Biochemist: What surface does this nanobody cover on its target, the zebrafish 8-oxo-dGDP phosphatase NUDT18?

The target sequence is: MDSQSSILEENLEKILRGEGLEFDSVAEQVDPVTLRKNVCYIVGAVIFNSKEEVLMVQEAKRECYGRWYLPAGRMEECESILEALQREVREEAGIDCQPITLLLVQEQGPRWVRFIFLAEETGGSLKTTAEADDESLQAHWWDRKSPLPLRAHDILSLIDAGLKYRRNPWFPVTQPVDFPCHVVCQRLFLTFISSRADADDRLWLLMSNNNTSHHPRLPIVVSFRTYISKAVSKLIEDCMPSSYISVHIRGILGVQHNGRIPGKTDGICFNTLVLLENTEEGAEIGSPPSLETDCYRWQEVTNQGLKAKIIERIKDGSVLPFQSL

The starting nanobody is: QVQLQESGGGLVQAGGSLRLSCTTSGFTFSYYAFSWFRQAPGEEREFVGAISGSGGYTDYADSVKGRFTISRDNAKNTFYLQMNSLKTEDTAVYYCAKDIFGFSYGLTDSYFDYWGQGTQVTVSS

Backbone model:
Amino acid sequence: MDSQSSILEENLEKILRGEGLEFDSVAEQVDPVTLRKNVCYIVGAVIFNSKEEVLMVQEAKRECYGRWYLPAGRMEECESILEALQREVREEAGIDCQPITLLLVQEQGPRWVRFIFLAEETGGSLKTTAEADDESLQAHWWDRKSPLPLRAHDILSLIDAGLKYRRNPWFPVTQPVDFPCHVVCQRLFLTFISSRADADDRLWLLMSNNNTSHHPRLPIVVSFRTYISKAVSKLIEDCMPSSYISVHIRGILGVQHNGRIPGKTDGICFNTLVLLENTEEGAEIGSPPSLETDCYRWQEVTNQGLKAKIIERIKDGSVLPFQSL
Amino acid sequence: QVQLQESGGGLVQAGGSLRLSCTTSGFTFSYYAFSWFRQAPGEEREFVGAISGSGGYTDYADSVKGRFTISRDNAKNTFYLQMNSLKTEDTAVYYCAKDIFGFSYGLTDSYFDYWGQGTQVTVSS
């Protein structure tokens, strides 16, 4: 095994564990995104107390005055996603928190992204009506049963996702990691599996042919103008015969963001798990689809331990879901 | 072409048992989690339970825990809902659904890309 294969395998292990990698190069003609100018990031929290009551804040904004919602708000310049979460929970509810895991990423194109977290209370005290301000009127623990005038009912499924996680935690947890990125993009953990009834599965990954790198790298697609799913589909359409290929975006393995330098590091890289299946009628396919470009190549995963980890992640592992609004 | 088809519904007396099947095609069955949902007339669709790709992990709504069991047979591309100790409130159309993401995620329609047509279960007193 040469040193380039060992580096690749180590990097794949990091991605699977929810760790990050230094951001790979993208086309130089893509301008950096800028928080509050051409992207908007929102954080929201699901927090339970020991009675499984959920933390709720009463809205102060005119449009939803007096209605209840999860603690949530916009990220500010120079903060990480986790810092934004802790600040918003403190400002709106008076509660200090420790993030446990992301539960959902929501998107409306690449310009609007919302991060929903499960978190735990670590301190502070509930905001009372005496402390009401422009952020919120007060905060309460809700038993999830008593009538409460909600701002919107979308949060009910988020609260349920948090309860489900507490009953059946997945590992590794999915949290944002501190790596700079200048665009909204995806690093693709793109798999093809040859599945035969009575044989071991064979697994391939799509790799980028990068002239500026001495080791193989995972492909990067920029999501600047499109949803997560459409950017992946476009890459497939551009480089593979598409008639018999079914694309399954299984979810997000990790999120990379730094935010330290406004206008330069305001981007996000999603590490996205994708499963391709060949639906060609009447054919048993032992190899991945032909590539119609030299920009990419298929790499078979021959390390049995790594292959087993990837297949286990696909069969029984959890990946962070995303929702396009 | 992805397809899911429920079968095994019918009329059963309270306290009785029934087994539903969901037969699938058009994808590699063992790499996906699946769920059962149900919908009574005039009510919203309700999560019943879920099973992971290998079958090693299951989850159930509180209303059915201890009475219902989900299992799968990868050789037949089929998964099942065994319903025991049936109550009249279990009367509903039961649907099977393919999870987009994986086990332990979402309990709402938006987390599932393919659904069966449904099978009626009626529990008489």
């Amino acid at each position: 095994m040469d040193s380039q294969s060992s580096i690749l395998e180590e990097n794949l292990e990091k991605i699977l564990r929810g760790e990050g990698l230094e951001f790979d190069s993208v086309a130089e003609q893509v301008d950096p995104v800028t928080l509050r100018k051409n992207v908007c990031y929102i954080v929201g929290a699901v927090i339970f107390n020991s009675k499984e009551e959920v933390l709720m804040v009463q809205e102060a904004k005119r449009e939803c005055y007096g209605r209840w919602y999860l603690p949530a708000g916009r990220m500010e310049e120079c903060e990480s996603i986790l810092e934004a979460l802790q600040r918003e929970v403190r400002e709106e509810a008076g509660i200090d928190c420790q993030p446990i895991t992301l539960l959902l990423v929501q998107e409306q194109g690449p310009r609007w992204v919302r991060f929903i977290f499960l978190a735990e209370e670590t301190g502070g005290s509930l905001k009372t009506t005496a402390e009401a301000d422009d952020e919120s009127l007060q905060a309460h623990w809700w038993d999830r049963k008593s009538p409460l005038p909600l701002r919107a009912h979308d949060i009910l499924s988020l609260i349920d996702a948090g309860l489900k996680y507490r009953r059946n935690p997945w590992f590794p947890v999915t949290q944002p990691v501190d790596f700079p990125c200048h665009v909204v993009c995806q690093r693709l953990f793109l798999t093809f599996i040859s599945s035969r009834a009575d044989a071991d599965d064979r697994l391939w990954l799509l790799m980028s042919n990068n002239n500026t790198s001495h080791h193989p790298r995972l492909p990067i697609v920029v999501s600047f103008r499109t949803y997560i799913s459409k950017a992946v589909s476009k890459l497939i359409e551009d480089c593979m015969p598409s008639s018999y290929i079914s694309v399954h975006i299984r979810g997000i393995l990790g999120v990379q963001h730094n935010g330290r330098i406004p206008g330069k590091t305001d981007g996000i890289c999603f590490n996205t798990l994708v499963l391709l299946e060949n639906t060609e009628e009447g054919a048993e396919i032992g190899s991945p689809p032909s590539l119609e470009t030299d920009c990419y190549r298929w790499q078979e995963v021959t390390n049995q331990g790594l292959k087993a980890k990837i297949i286990e992640r696909i069969k029984d592992g959890s990946v962070l879901p995303f929702q396009s609004l | 072409q992805v397809q899911l088809q429920e079968s095994g519904g019918g009329l059963v007396q309270a306290g009785g048992s029934l087994r539903l099947s969901c037969t699938t095609s058009g994808f590699t069955f063992s790499y996906y989690a699946f769920s059962w949902f149900r919908q009574a007339p005039g009510e919203e669709r309700e999560f019943v339970g879920a099973i992971s790709g290998s079958g090693g992990y299951t989850d159930y709504a509180d209303s059915v825990k201890g009475r219902f069991t989900i299992s799968r047979d990868n050789a037949k591309n089929t998964f099942y809902l065994q319903m025991n100790s049936l109550k009249t409130e279990d009367t509903a159309v039961y649907y099977c659904a393919k999870d987009i993401f994986g086990f332990s995620y979402g309990l709402t329609d938006s987390y599932f890309d393919y659904w069966g047509q449904g099978t009626q279960v009626t529990v008489s007193s």

Structural biologist: It covers a patch of strands, helices and loops where hydrophobic and charged side chains mingle. Numbering runs sequentially along each chain, with no antibody scheme. In the binder's CDR1, Tyr31 lies against target Ile193, Leu275, Ile314 and Lys315. CDR2 meets target Asp316, while CDR3 reaches target Lys164, Trp170 and Pro321. The structures are computed, so every effect on binding is a prediction rather than a measurement.

Biochemist: Let's compare each mutant with the parent sequence, meaning the best design up to that point. What does D59E/F103Y do?

Structural biologist: Binder Asp59 grazes target Lys164 and Asn168, and binder Phe103 hydrogen-bonds through its backbone to target Ser318. The modelled interaction is essentially unchanged, so the parent stays. Glu59 brushes target Asn168, and Tyr103 makes only light contacts around target Asp316. Neither the longer acid nor the added hydroxyl seems to find a useful partner.

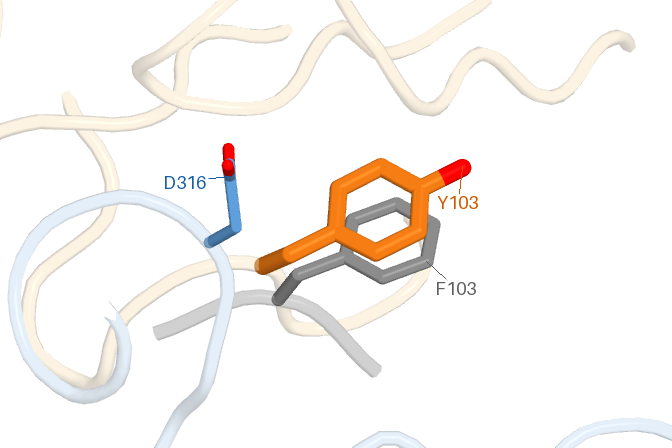
F103Y near target Asp316, with the old side chain in gray, the new one in orange and the target in blue. Throughout, dashed lines are the polar contacts of just the one model drawn; some don't hold up in repeat predictions, and the text doesn't count them.

Biochemist: And F103Y/G106P?

Structural biologist: Besides Phe103, this replaces Gly106, which skims target Lys164. The mutant is predicted to bind more weakly and is dropped. Tyr103 again makes faint contacts, and Pro106 has no lasting one. Proline may restrict a loop that needs glycine's flexibility, though it isn't tested alone.

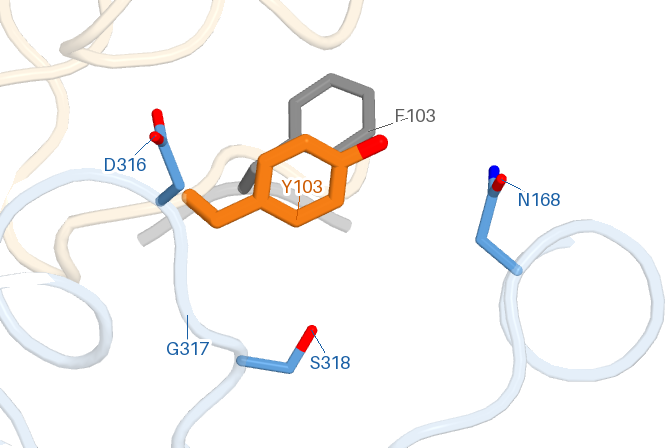
F103Y beside target Asn168, Asp316, Gly317 and Ser318.

Biochemist: What about D99E/F103Y?

Structural biologist: Binder Asp99 has no consistent partner on the target, while Phe103 has its bond to target Ser318. Predicted binding stays level, and the parent is retained. Glu99 finds no partner either and Tyr103 stays loosely engaged, which may explain the indifference, although binder Phe101 now meets target Gly251.

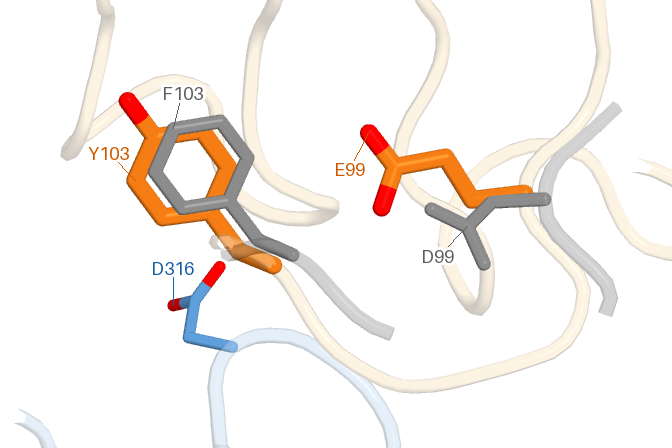
D99E/F103Y, shown with target Asp316.

Biochemist: How does F103Y/Y105F fare?

Structural biologist: Along with Phe103, it alters Tyr105, which leans on target Trp170 and bonds through its backbone to target Lys164. The modelled interaction gets slightly weaker, so neither substitution is kept. Tyr103 hydrogen-bonds to target Asn168, and Phe105 rests against Lys164. These contacts apparently fall a little short of those they replace.

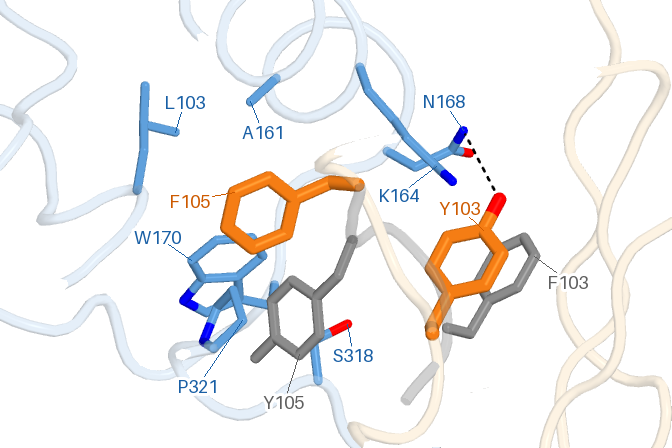
F103Y/Y105F among target residues including Lys164, Asn168, Trp170 and Ser318.

Biochemist: What happens with G56R/Y57R/S110E?

Structural biologist: In the parent, Gly56 holds no regular contact, Tyr57 lies against target Asp316, and Ser110 just reaches target Gln323. This mutant is predicted to bind more tightly and becomes the parent sequence. Arg56 forms salt bridges with target Glu312 and Asp316, Arg57 hydrogen-bonds to the Asp316 backbone, and Glu110 remains peripheral. Positive charge facing an acidic stretch of helix is a plausible reason, but the substitutions arrive together.

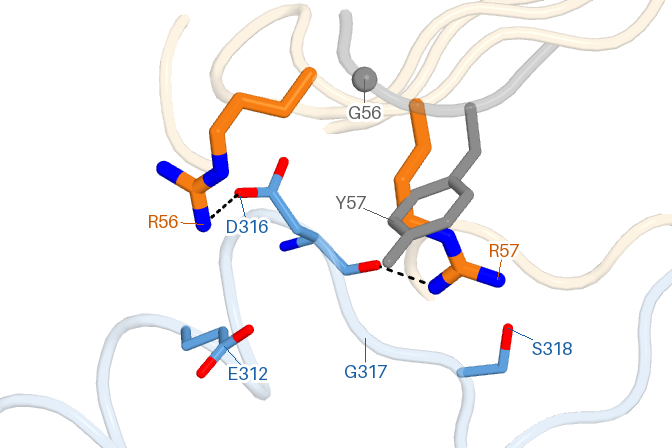
G56R and Y57R with target Glu312, Asp316, Gly317 and Ser318.

Biochemist: From that parent, what does R57Y/F103Y/E110S give?

Structural biologist: Arg57 and Glu110 sit as just described, and the Phe103 backbone bonds to target Gly317 and Ser318. The modelled interaction gets weaker, and the parent stands. Tyr57 returns to target Asp316 and Ser110 hydrogen-bonds to target Gln323, but Tyr103 lacks those backbone bonds, and binder Tyr31 loses a hydrogen bond to target Ser195. Since Arg56 is still present, it may not account for the whole earlier gain, though F103Y clouds the comparison.

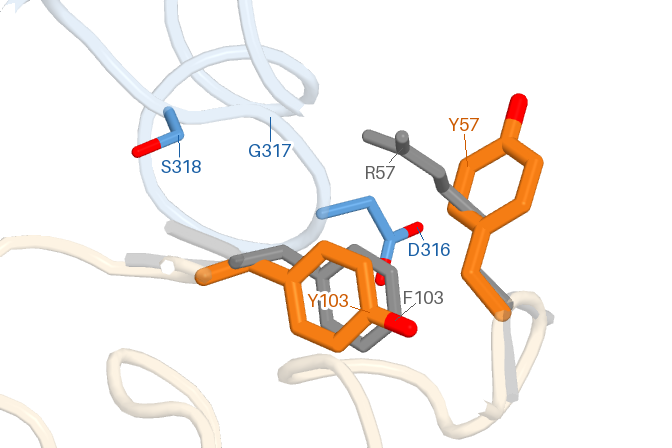
R57Y and F103Y alongside target Asp316, Gly317 and Ser318.

Biochemist: And T28R/Y32Q/S54V/F103G/L107I?

Structural biologist: Binder Thr28 and Tyr32 hydrogen-bond to target Glu277, with Tyr32 also engaging target His248 and Arg250. Ser54 bonds to target Asp316, Phe103 has its backbone bonds, and Leu107 lies against target Asp160 and Lys164. The prediction is for far weaker binding, and the mutant is discarded. Its placement on the target is too uncertain to describe new contacts. Disturbing hydrogen bonds in several loops at once could be responsible, but no single substitution can be blamed.

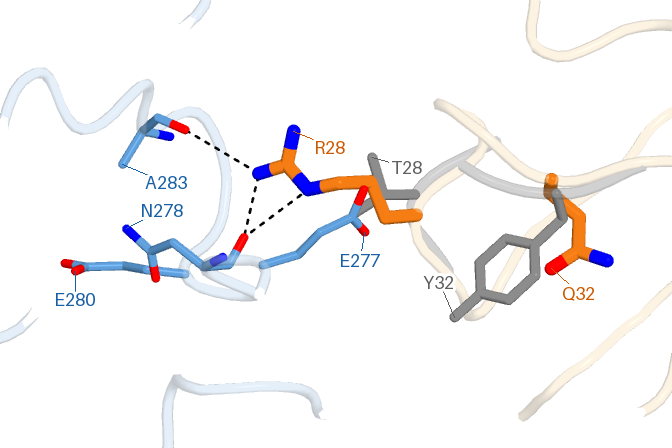
T28R and Y32Q near target Glu277, Asn278, Glu280 and Ala283, with the old binder laid onto the new pose.

Biochemist: What about T28K/F34M/F103Y/T108K/D109E?

Structural biologist: Thr28 and Phe103 start with those same bonds, Thr108 rests on target Ser157, and Phe34 and Asp109 have no persistent target contact. Here the modelled interaction gets slightly stronger, making this the parent sequence. Lys28 and Tyr103 touch the target only lightly, and the other new residues don't engage it. Elsewhere, binder Tyr31 trades target Ser195 and Leu275 for a hydrogen bond to Asp201 and contact with Ile311. Binder Ser54 gains a backbone bond to target Lys315, while Tyr32 loses its packing against target Arg250. The benefit may come indirectly, from a small change in seating.

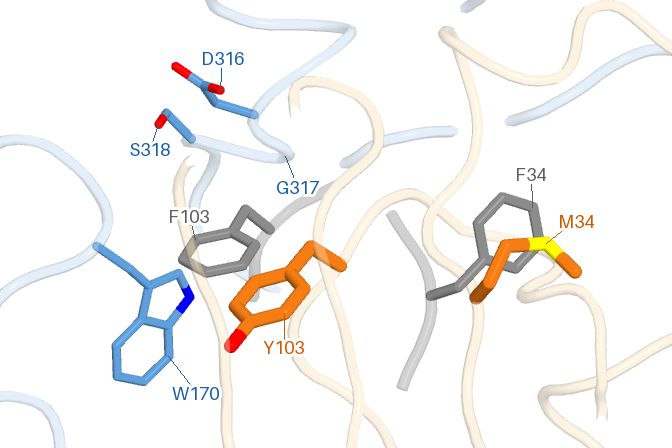
F103Y and F34M, shown with target Trp170, Asp316, Gly317 and Ser318.

Biochemist: How does L107E/K108T compare?

Structural biologist: Binder Leu107 now only brushes target Ser157, and Lys108 has no partner. Predicted binding is about the same, so the parent carries on. Glu107 makes salt bridges with target Lys164 and Arg167, while Thr108 stays unengaged. The new ion pairs may only repay the cost of taking their charges away from water.

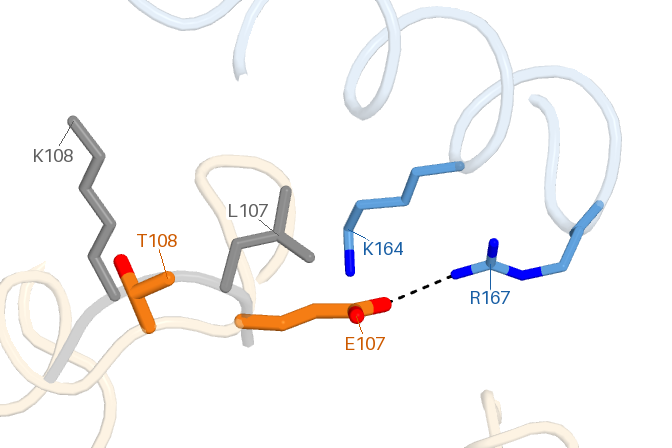
L107E/K108T with target Lys164 and Arg167, the old binder being superimposed on the new pose.

Biochemist: And D59Y by itself?

Structural biologist: In this parent, Asp59 forms a salt bridge with target Lys164. The mutant is predicted to bind slightly more weakly and is set aside. Tyr59 lies against that lysine but cannot match its charge, and binder Arg56 loses its bridge to target Asp316. Those losses may outweigh the contacts gained by binder Lys28 and Ser52.

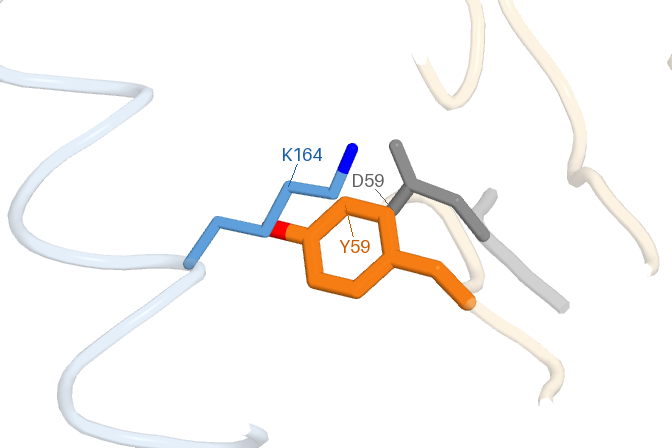
D59Y next to target Lys164.

Biochemist: What does K98R/E109D do?

Structural biologist: Binder Lys98 grazes target His248, and Glu109 has no stable contact. The modelled interaction gets stronger, and both substitutions enter the parent sequence. Arg98 forms a salt bridge with target Glu277, while Asp109 remains unengaged. Binder Ser30 gains a hydrogen bond to target Lys315 and Lys28 settles against target Ile193, although Tyr32 loses its packing against Glu277. Arginine's longer reach and broad charged tip probably suit that glutamate, but K98R isn't tested separately.

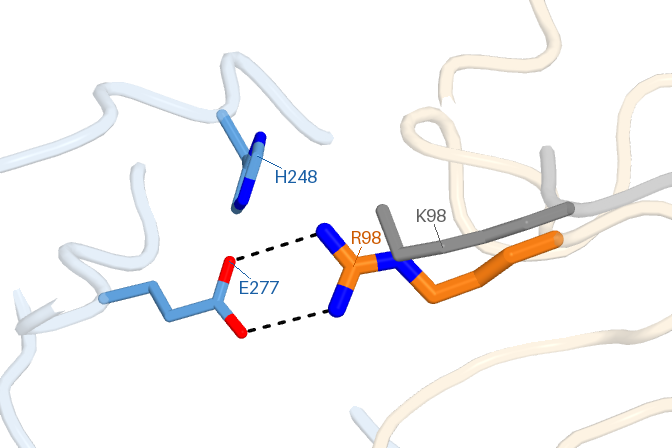
K98R with target His248 and Glu277.

Biochemist: And D59Y/K108T/D109E?

Structural biologist: Of these, only Asp59 engages the target, through its bridge to Lys164. There is no appreciable change in predicted binding, and the parent is kept. Tyr59 again rests on the lysine, Thr108 and Glu109 find no partners, and binder Tyr105 picks up target Ala161. Taken with D59Y alone, this suggests the salt bridge offers at most a small advantage over aromatic packing.

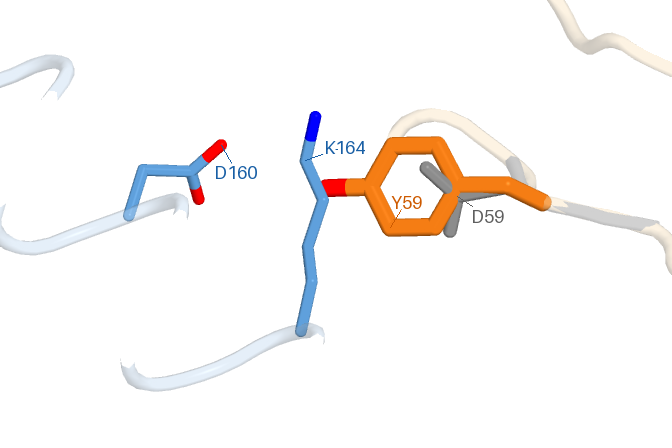
D59Y beside target Asp160 and Lys164.

Biochemist: What happens with K28W/Y31M/Y103D?

Structural biologist: Binder Lys28 contacts target Ile193. Tyr31 nestles among target Ile193, Ile311, Ile314 and Lys315 and hydrogen-bonds to Asp201, while Tyr103 skims target Trp170, Asp316 and Gly317. The modelled interaction gets far weaker, so the parent stays. Trp28 spreads over target Ile193, Ser194, Ser195 and Ile285. Met31 keeps a backbone bond to target Arg250 but lacks the Asp201 and Ile311 contacts, Asp103 disengages, and binder Ser30 loses its bond to Lys315. Losing Tyr31's ring and hydroxyl is a plausible cause, though the bulky tryptophan or a new acid near target Asp316 could contribute.

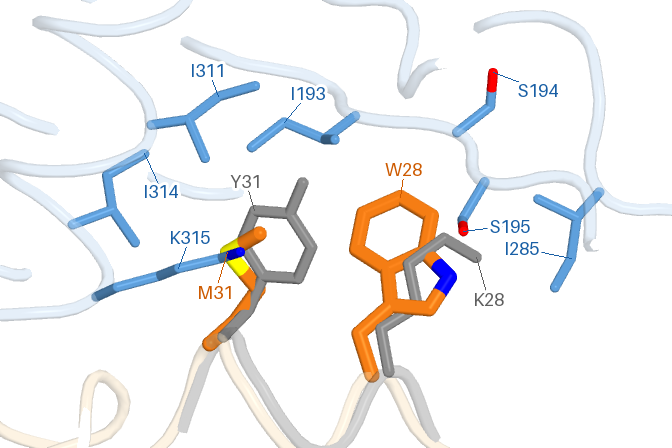
K28W and Y31M among target residues including Ile193, Ile285, Ile311, Ile314 and Lys315.

Biochemist: How about I100Q?

Structural biologist: Binder Ile100 sits against target His248, and its backbone bonds to target Arg250. Predicted binding holds roughly steady, and the substitution isn't adopted. Gln100 makes backbone hydrogen bonds to both residues, and new bonds link binder Gln1 to target Glu281 and binder Arg57 to target Trp170. The polar gains may simply balance the lost packing.

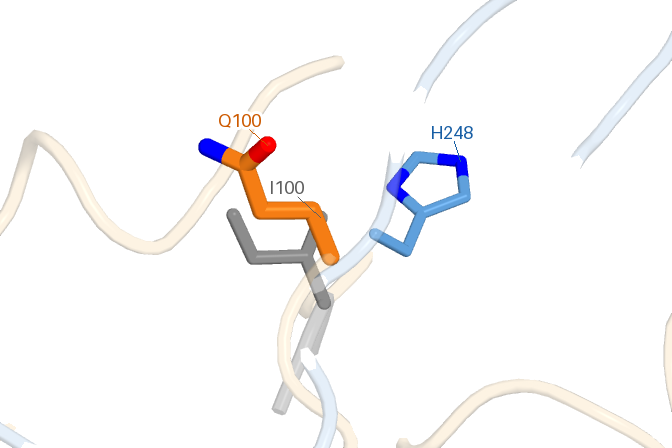
I100Q next to target His248.

Biochemist: Which design is best overall?

Structural biologist: The parent sequence established by K98R/E109D. It carries T28K/F34M/G56R/Y57R/K98R/F103Y/T108K/S110E, has a confidently modelled interface, and is predicted to bind far more tightly than the start.

Its sequence is: QVQLQESGGGLVQAGGSLRLSCTTSGFKFSYYAMSWFRQAPGEEREFVGAISGSGRRTDYADSVKGRFTISRDNAKNTFYLQMNSLKTEDTAVYYCARDIFGYSYGLKDEYFDYWGQGTQVTVSS

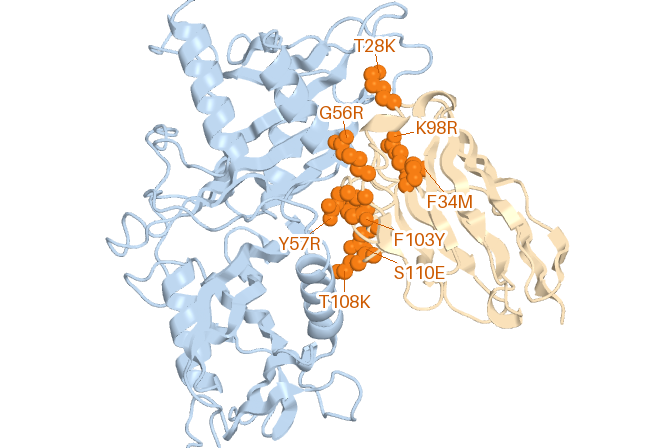
The whole final complex, with the target in pale blue, the binder in pale orange and the side chains that differ from the start as orange spheres.

Biochemist: So what does this target want from a binder?

Structural biologist: The predictions favor aromatic contacts from CDR1, supported by basic residues facing the target's acids. Binder Tyr31 offers a ring to the target's isoleucine cluster and a hydroxyl to Asp201, while Tyr32 hydrogen-bonds to target His248 and Glu277. Small polar Ser30 and Ser54 suit target Lys315 and Asp316. Arginines feature in the clearest predicted gains: at binder positions 56 and 57, near target Glu312 and Asp316, and at 98, opposite target Glu277. These preferences are inferred from contacts and grouped substitutions.

Binder position 59 mildly prefers aspartate to tyrosine opposite target Lys164, while 100, 108 and 109 appear tolerant. The predictions argue against proline at 106 and against combinations that strip out the CDR1 tyrosines. They also caution against trusting every added salt bridge, since the mutant carrying Glu107 gains such bridges with no clear improvement in modelled binding.